Client: The target is the sporulation initiation factor Spo0A C-terminal domain-containing protein from Neglectibacter timonensis: MTNSTGTAGGLLDRVAKHRTRIGYGYLETAVELVIRKGVFPAKGLMKLYGEIAEREKKSARTVSRDIARAVEDLWECGDVKLLQKLLDRQMISGTSPGETIFLLANYLSGGKIRLK

The starting antibody Fv, numbered sequentially along each chain, is: VH: DVQLQESGPSLVKPSQTLSLTCSVTGDSVDDDFWSWIRKFPGNRLEYMGYVSPKGNTYYNPSLKSRISITRDTSKNQYYLDLNSVTTEDTATYYCANNGFGYWGQGTLVTVSA VL: DIVLTQSPATLSVTPGNSVSLSCRASQSVSTLLHWYQQKSHESPRLLIKAASKRMSGIPSRFSGSGSGTDFTLSINSVETEDFGMYFCQQSQNIAFTFGGGTKLEIK

Consultant: All structures and outcomes here are model predictions, untested by experiment.

Client: Is binding better after VH Asp31→Tyr + VH Ser52→Asn, or not?

Consultant: It's predicted to be worse, so the starting design remains the parent. There, VH Asp31 forms a salt bridge with target Lys85, and VH Ser52 hydrogen-bonds to target Asp88. Tyrosine gives up the charge, which may matter, but the variant can't be placed reliably and either change could be responsible.

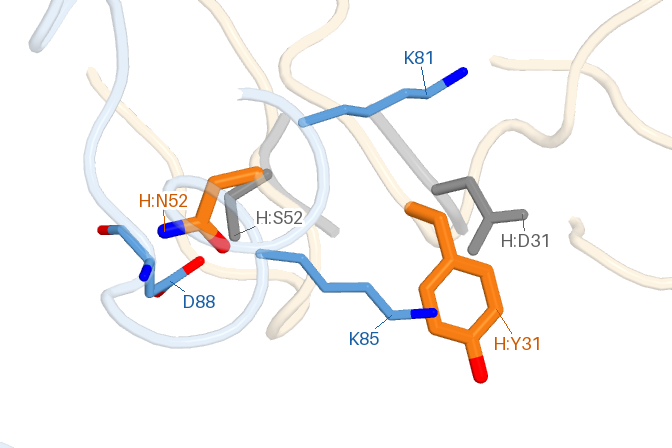
VH Asp31→Tyr + VH Ser52→Asn overlaid on the parent's pose near target Lys81, Lys85 and Asp88, with old side chains gray, new ones orange and target residues blue. Throughout, dashed lines are the polar contacts of just the one model drawn; a bond that most other predictions lack is treated as absent in the text.

Client: Does VH Phe33→Ser give a tighter or a looser binder than the parent?

Consultant: Looser, as modelled. This CDR-H1 ring lies against target Gln84, Asp88, Arg89 and Gln90. Serine probably can't cover that broad surface, and no dependable pose emerges.

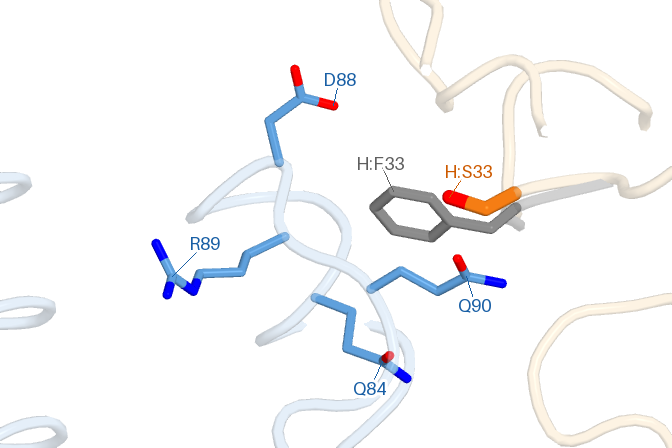
VH Phe33→Ser overlaid on the parent's pose, with target Gln84, Asp88, Arg89 and Gln90.

Client: Does VH Phe33→Tyr + VL Ser91→Lys make it stickier?

Consultant: No, it's expected to be less sticky. Tyrosine keeps the ring but adds a hydroxyl, while lysine puts a long, charged chain at a CDR-L3 position that had no stable contact. Either might fit poorly; the pose is too uncertain to tell.

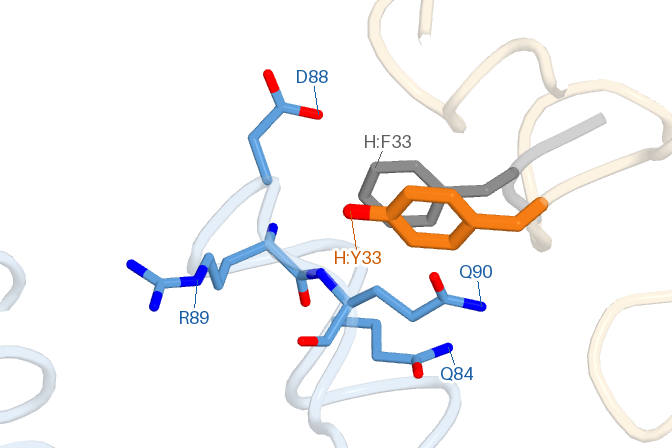
VH Phe33→Tyr with target Gln84, Asp88, Arg89 and Gln90.

Client: Is binding better with VH Phe33→Thr + VH Gly99→Leu?

Consultant: The prediction is worse, with no reliable placement. Threonine removes the ring's broad contact, and leucine adds bulk in CDR-H3 where glycine had no lasting hold on the target. Losing the ring could suffice, as the serine variant suggests.

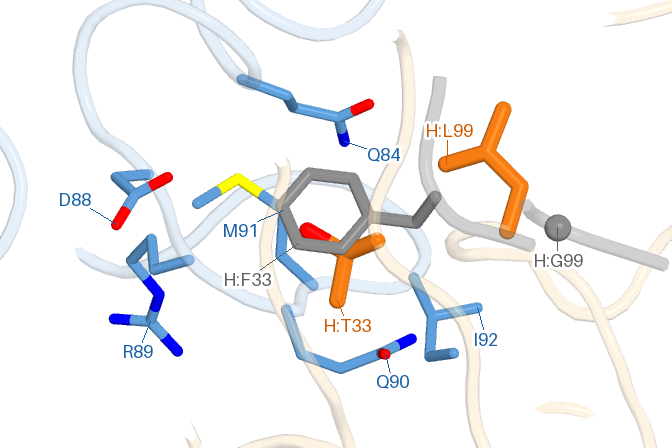
VH Phe33→Thr + VH Gly99→Leu with target Gln84, Asp88 and Arg89 through Ile92.

Client: Tighter or looser with VH Ser52→Thr + VH Asn56→Tyr?

Consultant: Predicted looser, so the parent stays. Both original CDR-H2 residues hydrogen-bond to target Asp88. Their replacements can donate hydrogen bonds too, but may be too bulky here; the uncertain pose leaves that open.

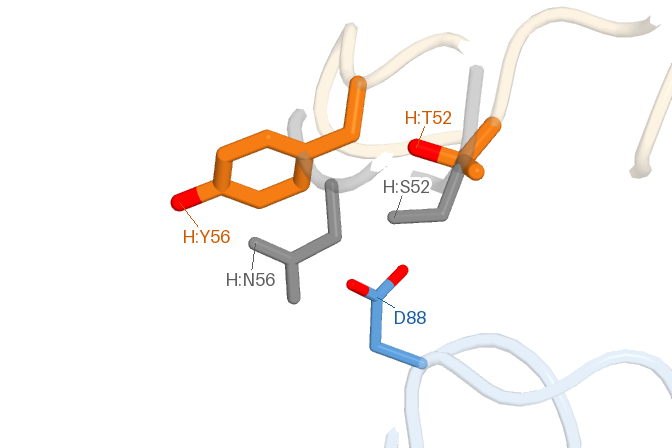
VH Ser52→Thr + VH Asn56→Tyr beside target Asp88.

Client: Does VL Gln92→Phe make it stickier?

Consultant: Yes, far stickier by prediction, and this becomes the parent. The CDR-L3 glutamine had no consistent contact. Phenylalanine rests against target Ser96, and hydrogen bonds involving backbone link it to target Thr95 and Ser96. The ring can't make those bonds itself, so it may help seat the loop. The gain comes despite VH Asp27 and VH Asp32 leaving target Lys81, and VH Asn98 losing its bond to target Gln90.

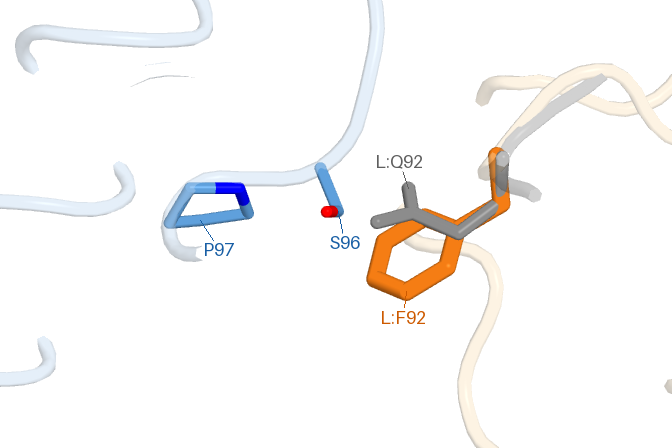
VL Gln92→Phe near target Ser96 and Pro97, with the old binder overlaid on the new pose.

Client: Is binding better after VL His34→Tyr, or not?

Consultant: It's computed to be far worse. The CDR-L1 histidine sits against target Ile92. I infer that the larger ring lacks room, though the variant has no trustworthy pose to show it.

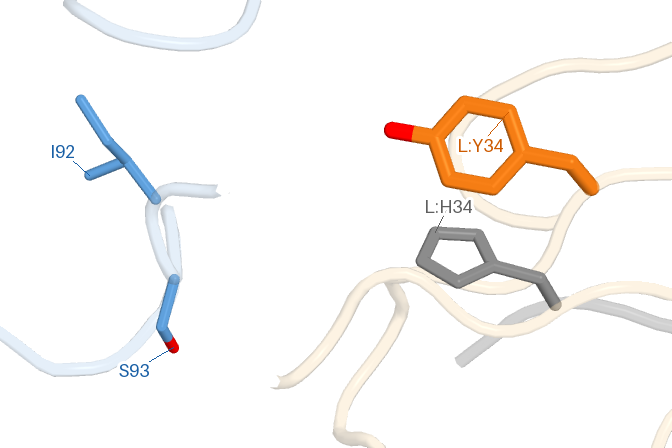
VL His34→Tyr with target Ile92 and Ser93.

Client: Is VH Asn98→Val + VL His34→Trp tighter or looser than the parent?

Consultant: Far looser in the model, with the placement unresolved. Valine's side chain can't reproduce the asparagine's hydrogen bond to target Gln84, and tryptophan again enlarges the ring beside target Ile92. That fits the crowding idea without isolating it.

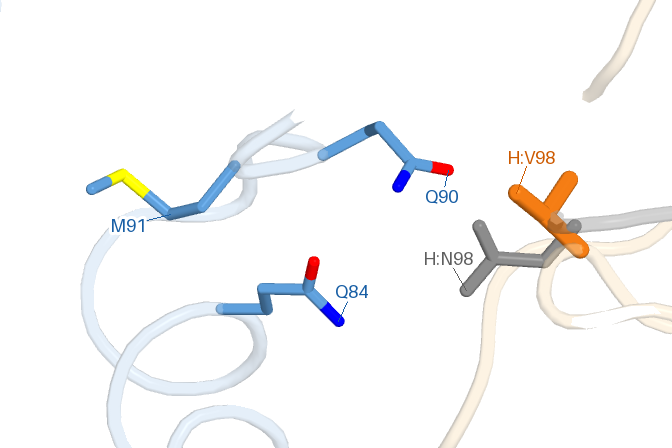
VH Asn98→Val with target Gln84, Gln90 and Met91.

Client: Does VH Asn98→His + VL Ala50→Leu make it stickier?

Consultant: No, it's expected to be far less sticky. Both changes add bulk, one at the bond to target Gln84, the other where the CDR-L2 alanine just grazes target Ser93. Crowding is plausible, but no convincing pose emerges.

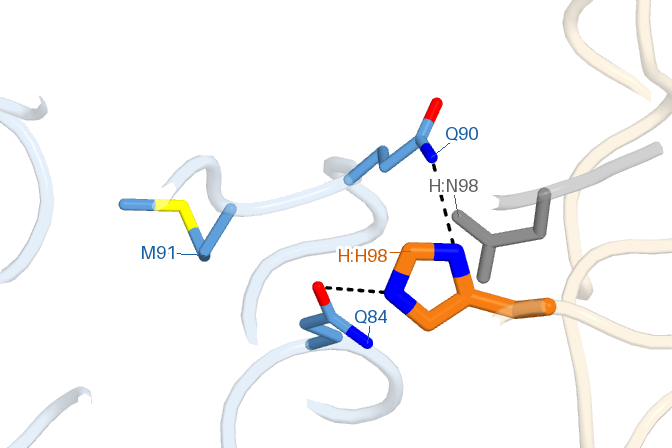
VH Asn98→His with target Gln84, Gln90 and Met91.

Client: Is binding better after VH Phe100→Ile + VL Ala50→Thr?

Consultant: Far worse, the prediction says. The CDR-H3 phenylalanine presses against target Ile92; isoleucine loses that contact, while threonine still only brushes target Ser93. The binder shifts, regaining contacts with target Lys81 but losing the hydrogen bonds from VH Ser35 and VH Tyr47 to target Gln90. This suggests that gripping Gln90 and Ile92 matters more than reaching Lys81.

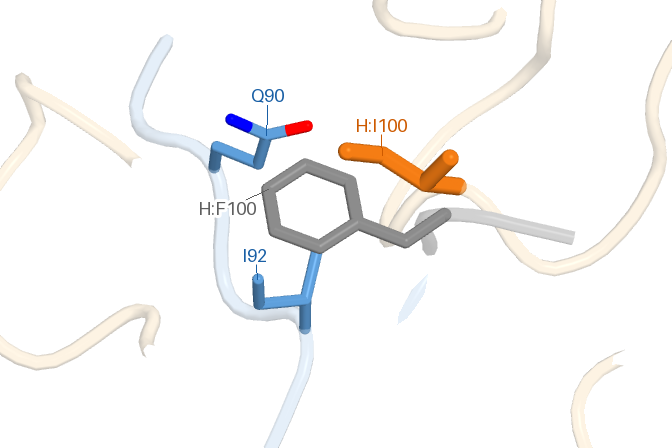
VH Phe100→Ile with target Gln90 and Ile92.

Client: Tighter or looser with VL Ser91→Lys + VL Phe92→His?

Consultant: Modelled as looser, so the parent stands. In the parent, VL Ser91 nestles against target Ile92, which both replacements only skim. The links to target Thr95 and Ser96 vanish. Again the binder shifts, recovering target Lys81 while VH Ser35 and VH Tyr47 release target Gln90, apparently a poor trade.

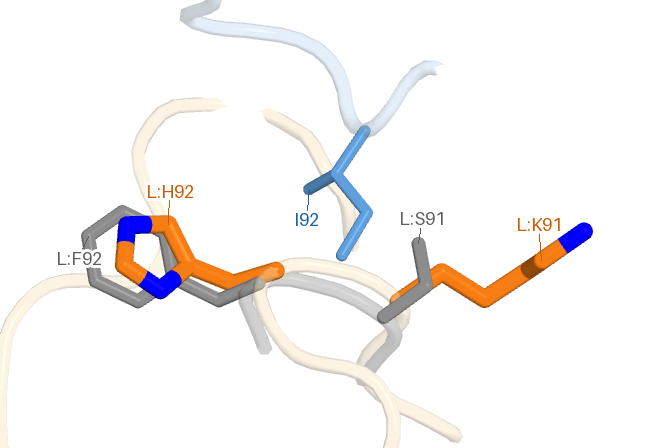
VL Ser91→Lys + VL Phe92→His near target Ile92, with the old binder overlaid on the new pose.

Client: Does VH Ser52→Ala + VH Gly101→Arg make it stickier?

Consultant: Yes, predicted stickier, and both changes carry forward. Alanine gives up the hydrogen bond to target Asp88, keeping only slight contact, and arginine, like the glycine, finds no steady partner. Elsewhere, VL Lys49 gains a salt bridge with target Glu76 and VH Asp32 meets target Lys81, while VH Lys54 leaves target Asp88. The benefit may be indirect, and neither change can be credited alone.

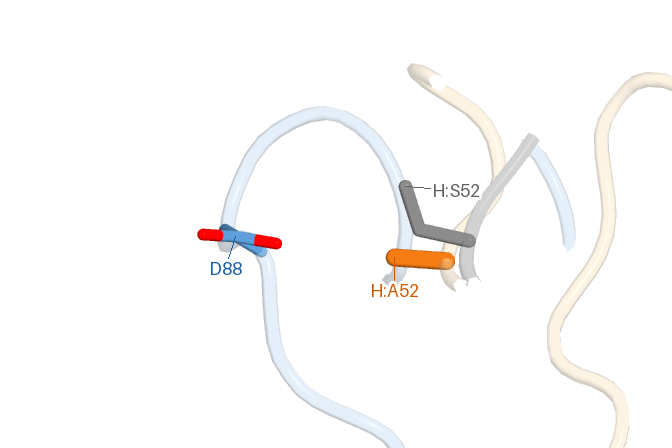
VH Ser52→Ala beside target Asp88, with the old binder overlaid on the new pose.

Client: Is binding better after VH Phe33→Asp + VL His34→Leu, or not?

Consultant: It's predicted to be far worse, without a credible pose. Aspartate replaces the broad ring with a negative charge near target Asp88, which could repel it. Leucine also removes the ring that meets target Ile92, so two contact sites change together.

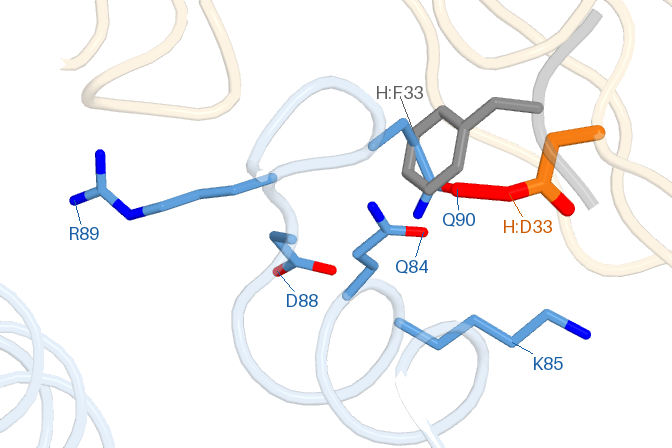
VH Phe33→Asp with target Gln84, Lys85, Asp88, Arg89 and Gln90.

Client: Is VH Tyr58→Phe + VH Asn98→Gly tighter or looser than the parent?

Consultant: Tighter, as computed, and it becomes the parent. By now VH Asn98 only grazes target Gln84 and Gln90, whereas glycine makes a backbone hydrogen bond to Gln90. Dropping the side chain may allow a closer approach, consistent with the valine and histidine variants faring badly. Neither ring at VH position 58 holds the target, but that change could still contribute.

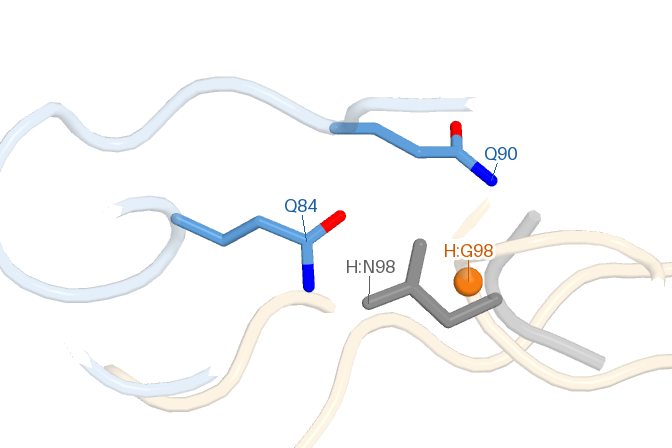
VH Asn98→Gly with target Gln84 and Gln90.

Client: Does VH Asp32→Arg + VL Leu32→Asn make it stickier?

Consultant: No, far less sticky by prediction, and the pose becomes uncertain. VH Asp32 hydrogen-bonds to target Gln84, and arginine reverses its charge near target Lys81 and Lys85. VL Leu32 lightly touches target Arg89, Ser93, Gly94 and Glu99, and asparagine makes that surface polar. Either could hurt.

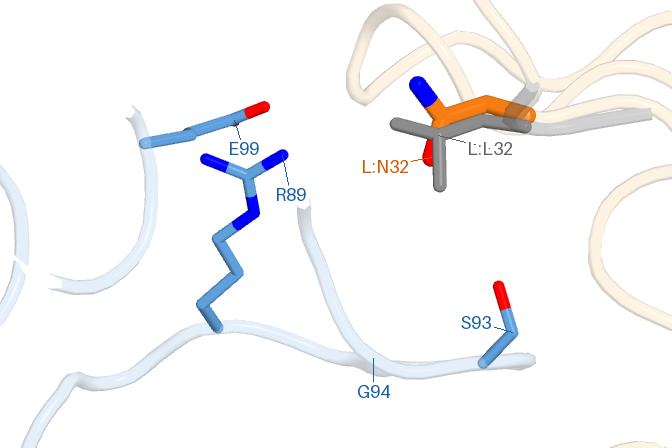
VL Leu32→Asn overlaid on the parent's pose, with target Arg89, Ser93, Gly94 and Glu99.

Client: Which design is best overall?

Consultant: The one carrying VH Ser52→Ala + VH Tyr58→Phe + VH Asn98→Gly + VH Gly101→Arg + VL Gln92→Phe. It has a confidently modelled interface and is predicted to bind far better than the start. Its sequence is: VH: DVQLQESGPSLVKPSQTLSLTCSVTGDSVDDDFWSWIRKFPGNRLEYMGYVAPKGNTFYNPSLKSRISITRDTSKNQYYLDLNSVTTEDTATYYCANGGFRYWGQGTLVTVSA VL: DIVLTQSPATLSVTPGNSVSLSCRASQSVSTLLHWYQQKSHESPRLLIKAASKRMSGIPSRFSGSGSGTDFTLSINSVETEDFGMYFCQQSFNIAFTFGGGTKLEIK

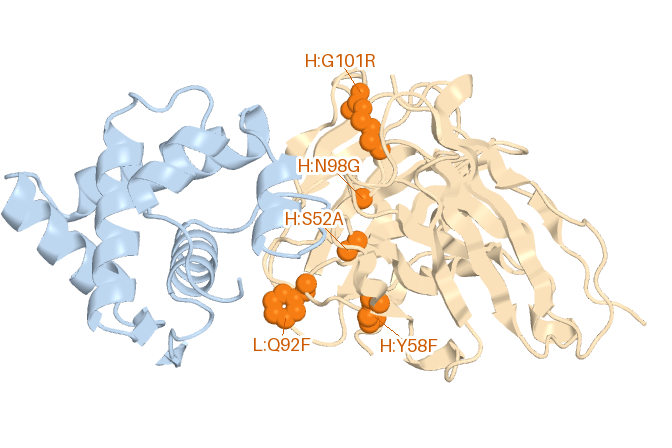
The final complex, with the target pale blue, the binder pale orange and side chains that differ from the start as orange spheres.

Client: What does this target want from a binder?

Consultant: The predictions favor a close fit around the target's loop from Asp88 to Ser93. Target Gln90 takes hydrogen bonds from VH Ser35, VH Tyr47 and the VH Gly98 backbone, with the rings of VH Phe33, VH Tyr50 and VL Phe96 against it. Hydrophobic target Ile92 is cradled by VH Phe100, VL His34, VL Phe96 and the small VL Ser91. Phenylalanine is also favored at VL position 92, although its contacts don't persist in the final model.

Around that core, they favor matching charges and polar partners: VL Lys49 and VL Lys53 for target Glu76, VH Asp27 for target Lys81, VH Asp32 for target Gln84, and VH Asn56 for target Asp88.

They argue against shrinking VH Phe33, enlarging VL His34, or trading the hold on target Gln90 for contacts with Lys81. More tentatively, since those changes come in pairs, they disfavor bulk at VH positions 52 and 98 or VL positions 50 and 91, loss of the VH Phe100 ring, and positive charge at VH position 32.